# Side-chain swaps in a minibinder against a Micromonosporaceae N-acetyltransferase

The site on this N-acetyltransferase from Micromonosporaceae poses a mixed chemical problem. Much of it is loop, with aromatic side chains and backbone groups lying among arginines and acidic residues. A binder has to cover the nonpolar patches without stranding polar groups that water would otherwise satisfy, and it has to keep its own fold while doing so.

The target sequence: MHRHEEGFELDSDLSRLDLDLVERWLAVESYWAFGRPRAQIERSLANSTVYGLYNDLGFQVGLFRVVTDRATFAWLCDVFIAHDYRGRGLAQWALAQIREDLYELGVYRIILVTQDAHGVYAKAGFTPLTEPEKMMILTTPRIRPPA

The starting design, a 94-residue helical minibinder: SEMDEYYRRAAELAGISEEELKRRFAPFDWRNMEQGIKSLREIARRMGLTDEDFLEAARRFHAYYGDLDLSAEEQIALMLKLLAEVGEEVRRAR

Structure prediction before any mutation:
Amino acid sequence: MHRHEEGFELDSDLSRLDLDLVERWLAVESYWAFGRPRAQIERSLANSTVYGLYNDLGFQVGLFRVVTDRATFAWLCDVFIAHDYRGRGLAQWALAQIREDLYELGVYRIILVTQDAHGVYAKAGFTPLTEPEKMMILTTPRIRPPA
Amino acid sequence: SEMDEYYRRAAELAGISEEELKRRFAPFDWRNMEQGIKSLREIARRMGLTDEDFLEAARRFHAYYGDLDLSAEEQIALMLKLLAEVGEEVRRAR
Repeated sequence: MHRHEEGFELDSDLSRLDLDLVERWLAVESYWAFGRPRAQIERSLANSTVYGLYNDLGFQVGLFRVVTDRATFAWLCDVFIAHDYRGRGLAQWALAQIREDLYELGVYRIILVTQDAHGVYAKAGFTPLTEPEKMMILTTPRIRPPA
Repeated sequence: SEMDEYYRRAAELAGISEEELKRRFAPFDWRNMEQGIKSLREIARRMGLTDEDFLEAARRFHAYYGDLDLSAEEQIALMLKLLAEVGEEVRRAR
């Protein structure tokens, strides 16, 4: 657990997460996870290193999910901060703590995808890929229902 | 067109003109998707839908269209269609 000077806490204890709030943020308020089923959300949290951001009253005000083997690789996703808490440098602070936690495990590289938050992540030290063509994707189309 | 029909039906259920409904989404910038979602939530409230009804429509969107490469305009129109469908189901279940 990491403590901010203003009383915020960043904690990877899954039992502290407000799952109803996380569902609202991801499935209702986010573009990248819009409509994500509750069961899929819960499974993703259970199979990731997940940080909650908590205010000085203990209410959850943020979420950071790290898909990692804790040894060689990390993928940062499902980053959400409650609107009233944005623009305060909390994301940069939290990402610095997460970077330090991963560094202690020997994980020196964190990858993310963003459509509209490049400035936020640049302030946290992320840079565009120098050779993006090395990233490849395989997509399996959904089986379509019969007409 | 199908998309025009989705707007017309949603406007009727929301109690506003089709022109007003289209205007709420006309400056929609795909880079500001959160604003589009907020507008859809407001339209759902005008249709008398609860937050849980909106989430059901979002789940259907995810299930039916979540893996398609859709424009923002297509996404909005399909969400309006789903809101109308969920609303009709809720009204029939009363």

All structures and changes in binding described here were computed, and none was measured. Each trial made one swap in the incumbent, meaning the best design up to that point, and was judged against it.

## Trial 1: A to V at position 58

Binder A58, in helix 4, lay against the ring of target F34. Swapping it for valine was predicted to be severely damaging, and the starting design remained the incumbent.

The variant could not be placed on the target with confidence, so there were no new contacts to inspect. Valine branches close to the backbone and suits helices less well than alanine. Its extra bulk may also have found no room beside the target's ring.

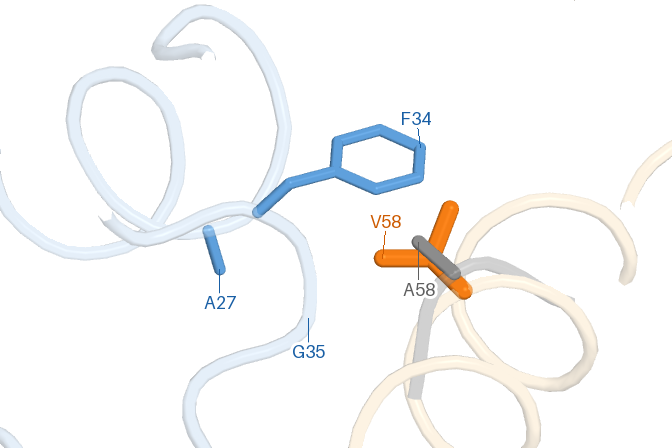
A to V at binder position 58 near target A27, F34 and G35, with the old side chain in gray, the new one in orange and target residues in blue. Each close-up shows one of several predicted models, with close polar atoms joined by dashes; the description keeps to bonds found in a majority of the models.

## Trial 2: Q to F at position 75

Phenylalanine replaced binder Q75, a helix 5 residue with no consistent target contact. Predicted affinity rose, and this variant became the incumbent.

The new F75 packed against target F34. Elsewhere, binder W30 gained contact with target Y31, and binder H62 formed a hydrogen bond to target Q40. Binder L55 lost touch with target V28, and the salt bridge from binder R59 to target E23 disappeared. The likely benefit was that a nonpolar ring reached farther around target F34, shielding surface that glutamine had left uncovered.

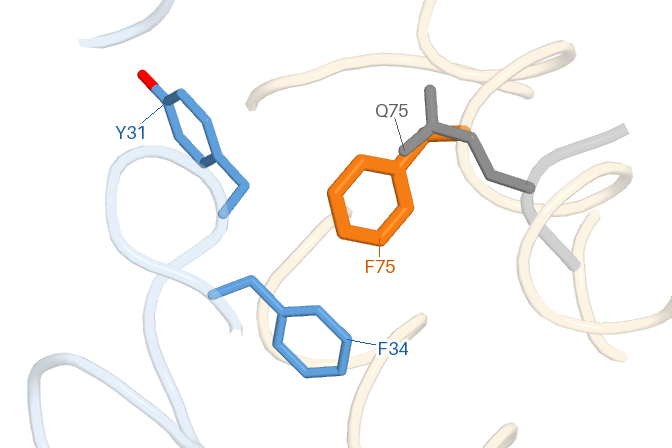
Q to F at binder position 75, shown with target Y31 and F34.

## Trial 3: F to Y at position 54

Binder F54, in helix 4, also touched target F34. With tyrosine in its place, predicted binding was essentially unchanged, and the incumbent kept its phenylalanine.

Y54 met the same target ring. Tyrosine preserves the aromatic surface and adds only a hydroxyl, which apparently found neither a useful partner nor a serious obstacle.

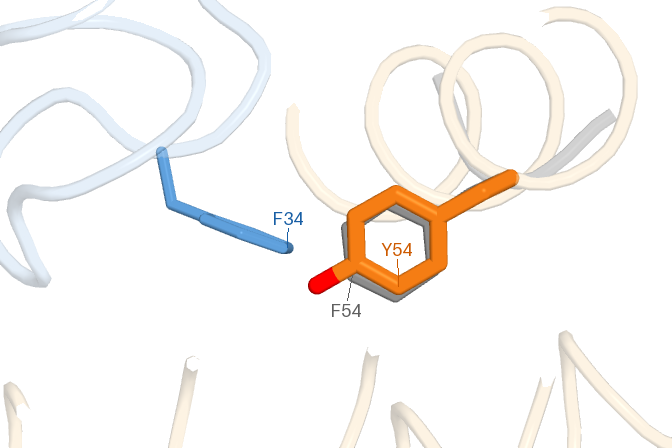
F to Y at binder position 54, shown with target F34.

## Trial 4: H to N at position 62

Binder H62, in helix 4, rested on target G35, R36 and P37. It hydrogen-bonded to target Q40 and R142, and also made a backbone hydrogen bond to R142. Swapping it for asparagine gave stronger predicted binding, so N62 joined F75 in the incumbent.

N62 kept the G35 contact and the backbone bond to R142, gave up the rest, and formed a hydrogen bond to the backbone of target F34. Binder R41 gained a salt bridge to target E29, while the L55 and R59 contacts lost in trial 2 returned. The short amide probably suited the loop's backbone and let helix 4 settle more favorably, even though the residue itself touched less of the target.

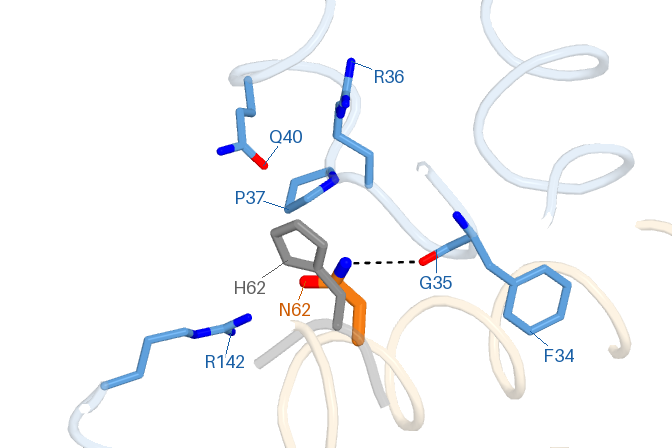
H to N at binder position 62, shown with target F34, G35, R36, P37, Q40 and R142.

## Trial 5: N to A at position 62

This swap removed the amide from binder N62, which bonded to the backbone of target F34 and lay on G35. Predicted affinity fell steeply, and asparagine stayed.

A62 still touched target G35 and kept the backbone bond to R142, but the bond to F34 was gone. The target's C-terminal tail also loosened: binder A63 left P145, and binder G66 lost its backbone bonds to R142 and R144. Since both asparagine and alanine are compact, small size alone seemed insufficient here. The polar group probably mattered.

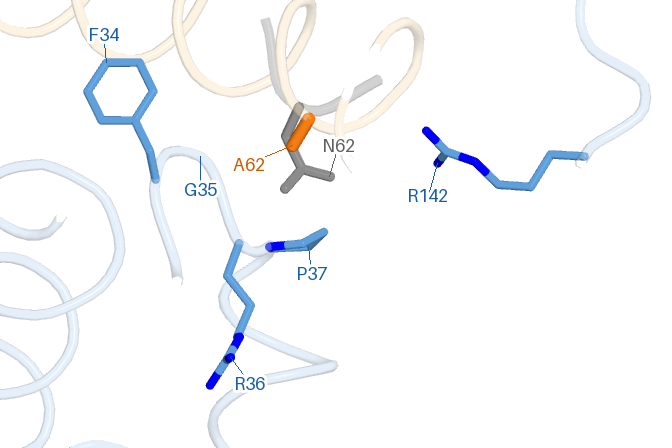
N to A at binder position 62, shown with target F34, G35, R36, P37 and R142.

## Trial 6: N to W at position 62

Tryptophan next took the place of binder N62 beside target F34 and G35. By the model, this variant was less likely to bind, and it was set aside.

W62 spread across target A33, G35, R36, P37, Q40 and R142, hydrogen-bonded to Q40 and retained the backbone bond to R142. However, it lacked the bond to the F34 backbone. Binder R41 lost its salt bridge to target E29, and binder F54 and L55 came away from target V28. Like histidine, the large ring may have offered partial compensation through other contacts while displacing the neighboring interface.

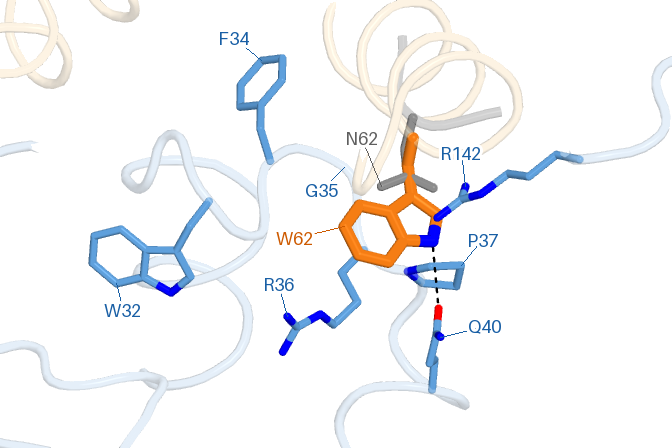
N to W at binder position 62, shown with target W32, F34, G35, R36, P37, Q40 and R142.

## Trial 7: Y to L at position 64

Binder Y64, late in helix 4, lay against target P145 and A147 and made a backbone hydrogen bond to R144. Leucine was predicted to be tolerated, with no clear gain, so the incumbent stood.

L64 had no lasting target contact, and the tail contacts of binder A63 and G66 vanished too. That so much could go at no evident cost suggested that these contacts contributed little, perhaps because a chain end is mobile. It also made them an unlikely explanation for the drop in trial 5.

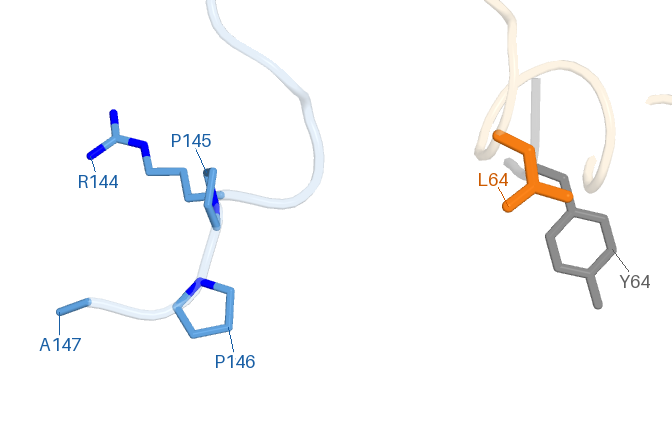
Y to L at binder position 64, shown with target R144, P145, P146 and A147.

## Trial 8: M to E at position 33

In helix 3, binder M33 leaned on target Y31. The swap to glutamate weakened predicted binding, and methionine was retained.

E33 still touched Y31, although binder A63 lost contact with target P145. A contact can persist while its chemistry worsens. Methionine offers the ring a flexible, nonpolar surface, whereas glutamate probably paid to shed water from its charge without gaining a salt bridge.

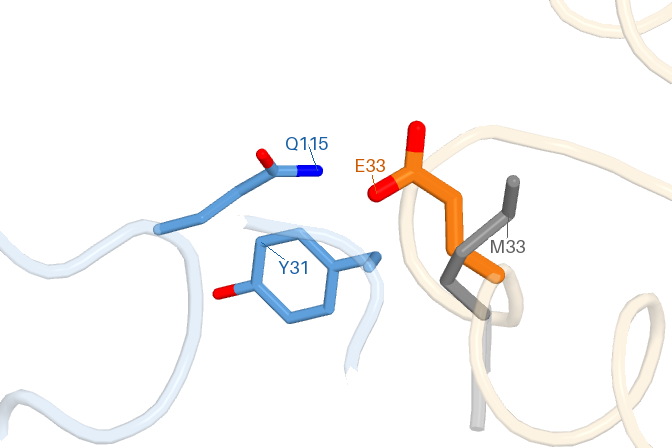
M to E at binder position 33, shown with target Y31 and Q115.

## Trial 9: A to P at position 63

Binder A63, in helix 4, touched target P145 and was swapped for proline. The predicted loss of affinity was large, leaving the incumbent in place.

P63 only grazed target R142 and I143. The backbone bonds from binder Y64 to target R144, and from binder G66 to R142 and R144, were lost. Those had seemed dispensable in trial 7, so the likelier cause was the binder's own shape. Proline lacks the backbone NH that a helix uses for hydrogen bonding, and it may have distorted helix 4 right beside N62.

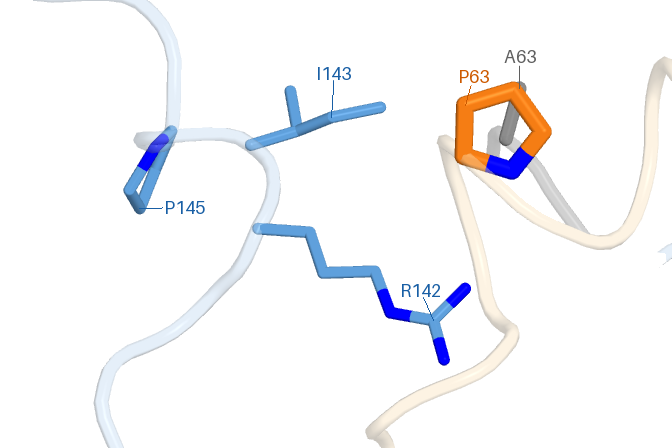
A to P at binder position 63, shown with target R142, I143 and P145.

## Trial 10: A to L at position 58

Leucine was tried in place of binder A58, the methyl-bearing residue against target F34. The variant was far less likely to bind, by the model, and alanine remained.

As with valine, no reliable bound arrangement emerged. Leucine is comfortable in helices, so poor helix preference could not account for both results. Crowding could: this position probably sat so close to the target that a larger side chain did not fit.

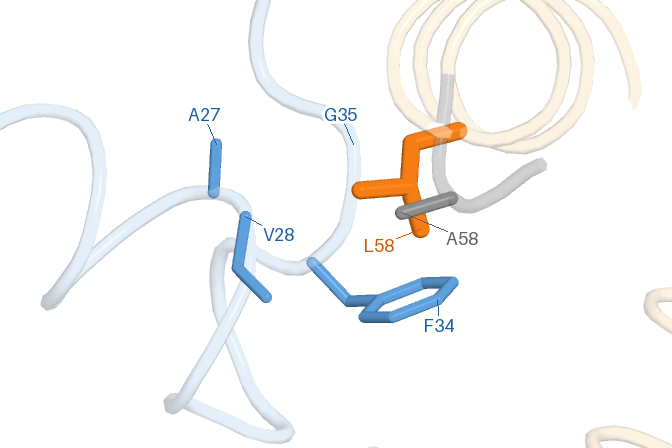
A to L at binder position 58, shown with target A27, V28, F34 and G35.

## Trial 11: A to Y at position 63

Here tyrosine replaced binder A63 and its small contact with target P145. Predicted affinity held about level, and the swap was not carried forward.

Y63 packed against target R144 and made backbone hydrogen bonds to R142 and R144, while binder D67 gained a salt bridge to R144. In exchange, binder G66 lost its bonds to those arginines and binder L55 left target V28. The tail apparently traded one arrangement for a comparable one. Room for such a large residue supported the idea that proline's trouble lay in the backbone.

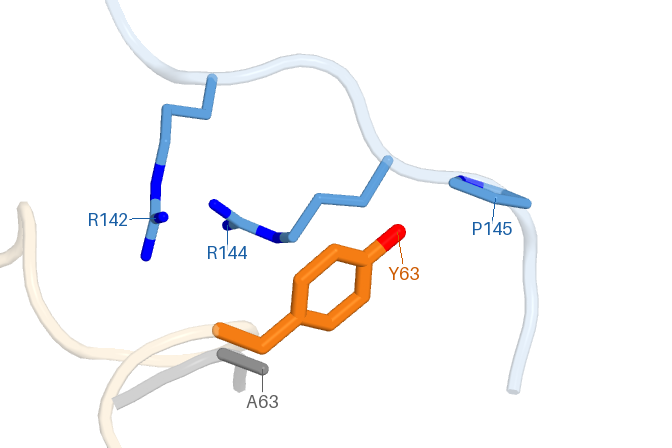
A to Y at binder position 63, shown with target R142, R144 and P145.

## Trial 12: Y to E at position 65

Binder Y65, at the end of helix 4, only brushed target R144. Changing it to glutamate was predicted to be highly damaging, so tyrosine was kept.

E65 made no steady target contact, despite the nearby arginine. Farther away, the salt bridges from binder R41 to target E29 and from binder R59 to target E23 broke, and binder L55 left target V28. The faint original contact did not explain so large an effect. The tyrosine may have supported the binder's fold, and thereby positioned other residues.

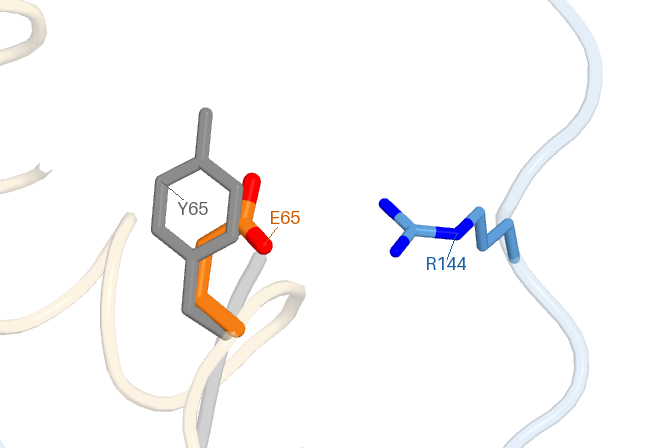
Y to E at binder position 65, shown with target R144.

## Trial 13: N to P at position 62

Proline was substituted for binder N62, which contacted target F34, G35 and R142. Predicted binding became much weaker, and the incumbent was unchanged.

No dependable complex was obtained. Proline removes the side-chain amide, as alanine did, and probably also disrupted the helix where it met the target loop.

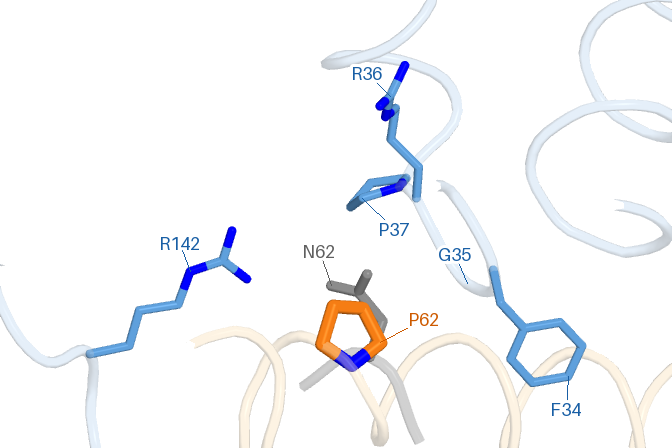
N to P at binder position 62, shown with target F34, G35, R36, P37 and R142.

## Trial 14: E to K at position 34

Binder E34, in helix 3, formed a salt bridge with target R86 while lying near the like-charged target E29. When lysine reversed its charge, predicted affinity dropped sharply. Glutamate stayed.

K34 now put a positive charge close to target R86, with no new salt bridge to E29, and binder A63 lost contact with target P145. Of the two charged neighbors, the arginine seemed to dominate, so the swap probably turned an attraction into a repulsion.

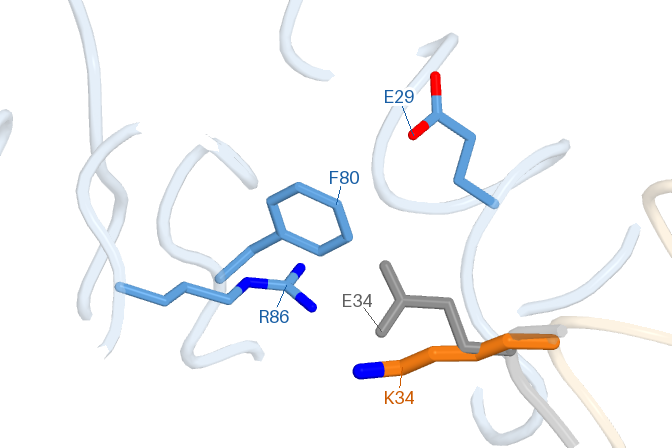
E to K at binder position 34, shown with target E29, F80 and R86.

## Trial 15: I to F at position 37

Binder I37, in helix 3, nestled against target E29, S30, Y31 and F34. Phenylalanine was predicted to be damaging there and was not adopted.

F37 reached the same residues, but binder R41 lost its salt bridge to target E29, L55 left target V28, and A63 left target P145. The larger, flat ring may have fitted less snugly than isoleucine and nudged the binder out of position.

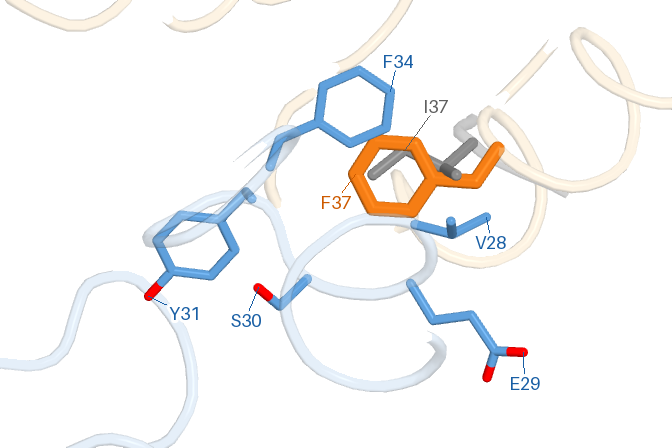
I to F at binder position 37, shown with target V28, E29, S30, Y31 and F34.

## The resulting design

The best design overall came from trial 4 and carried two swaps, Q to F at position 75 and H to N at position 62. Its predicted binding was much stronger than that of the starting design, and its interface was modelled with confidence.

Its sequence: SEMDEYYRRAAELAGISEEELKRRFAPFDWRNMEQGIKSLREIARRMGLTDEDFLEAARRFNAYYGDLDLSAEEFIALMLKLLAEVGEEVRRAR

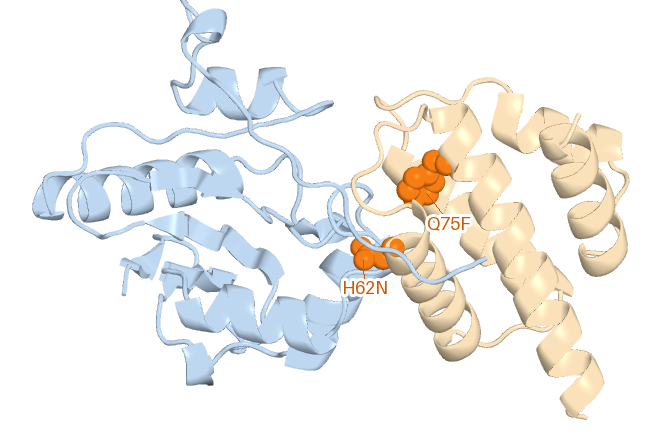
The whole final complex, with the target in pale blue, the binder in pale orange and the side chains that differ from the start as orange spheres.

## What this target wants from a binder

The predictions favored a close-fitting nonpolar enclosure for target F34, built from binder I37, F54, A58, F61, F75 and M79. Within it, they preferred alanine at 58, isoleucine over phenylalanine at 37, and an aromatic ring over glutamine at 75. Either phenylalanine or tyrosine served at 54, while 61 and 79 went untested. Beside target Y31, nonpolar methionine was favored at binder position 33.

The favored polar residues were asparagine at binder position 62, reaching the backbone of target F34, and glutamate at binder position 34, facing target R86. Salt bridges from binder R41 and R59 to target E29 and E23 accompanied the best design but were never tested directly. Binder positions 63 and 64, along the target's tail, allowed some variation.

The predictions argued against added bulk at binder positions 58 and 37, proline at 62 or 63, positive charge at 34, and glutamate at 33 or 65. They favored keeping binder Y65 even though it hardly met the target.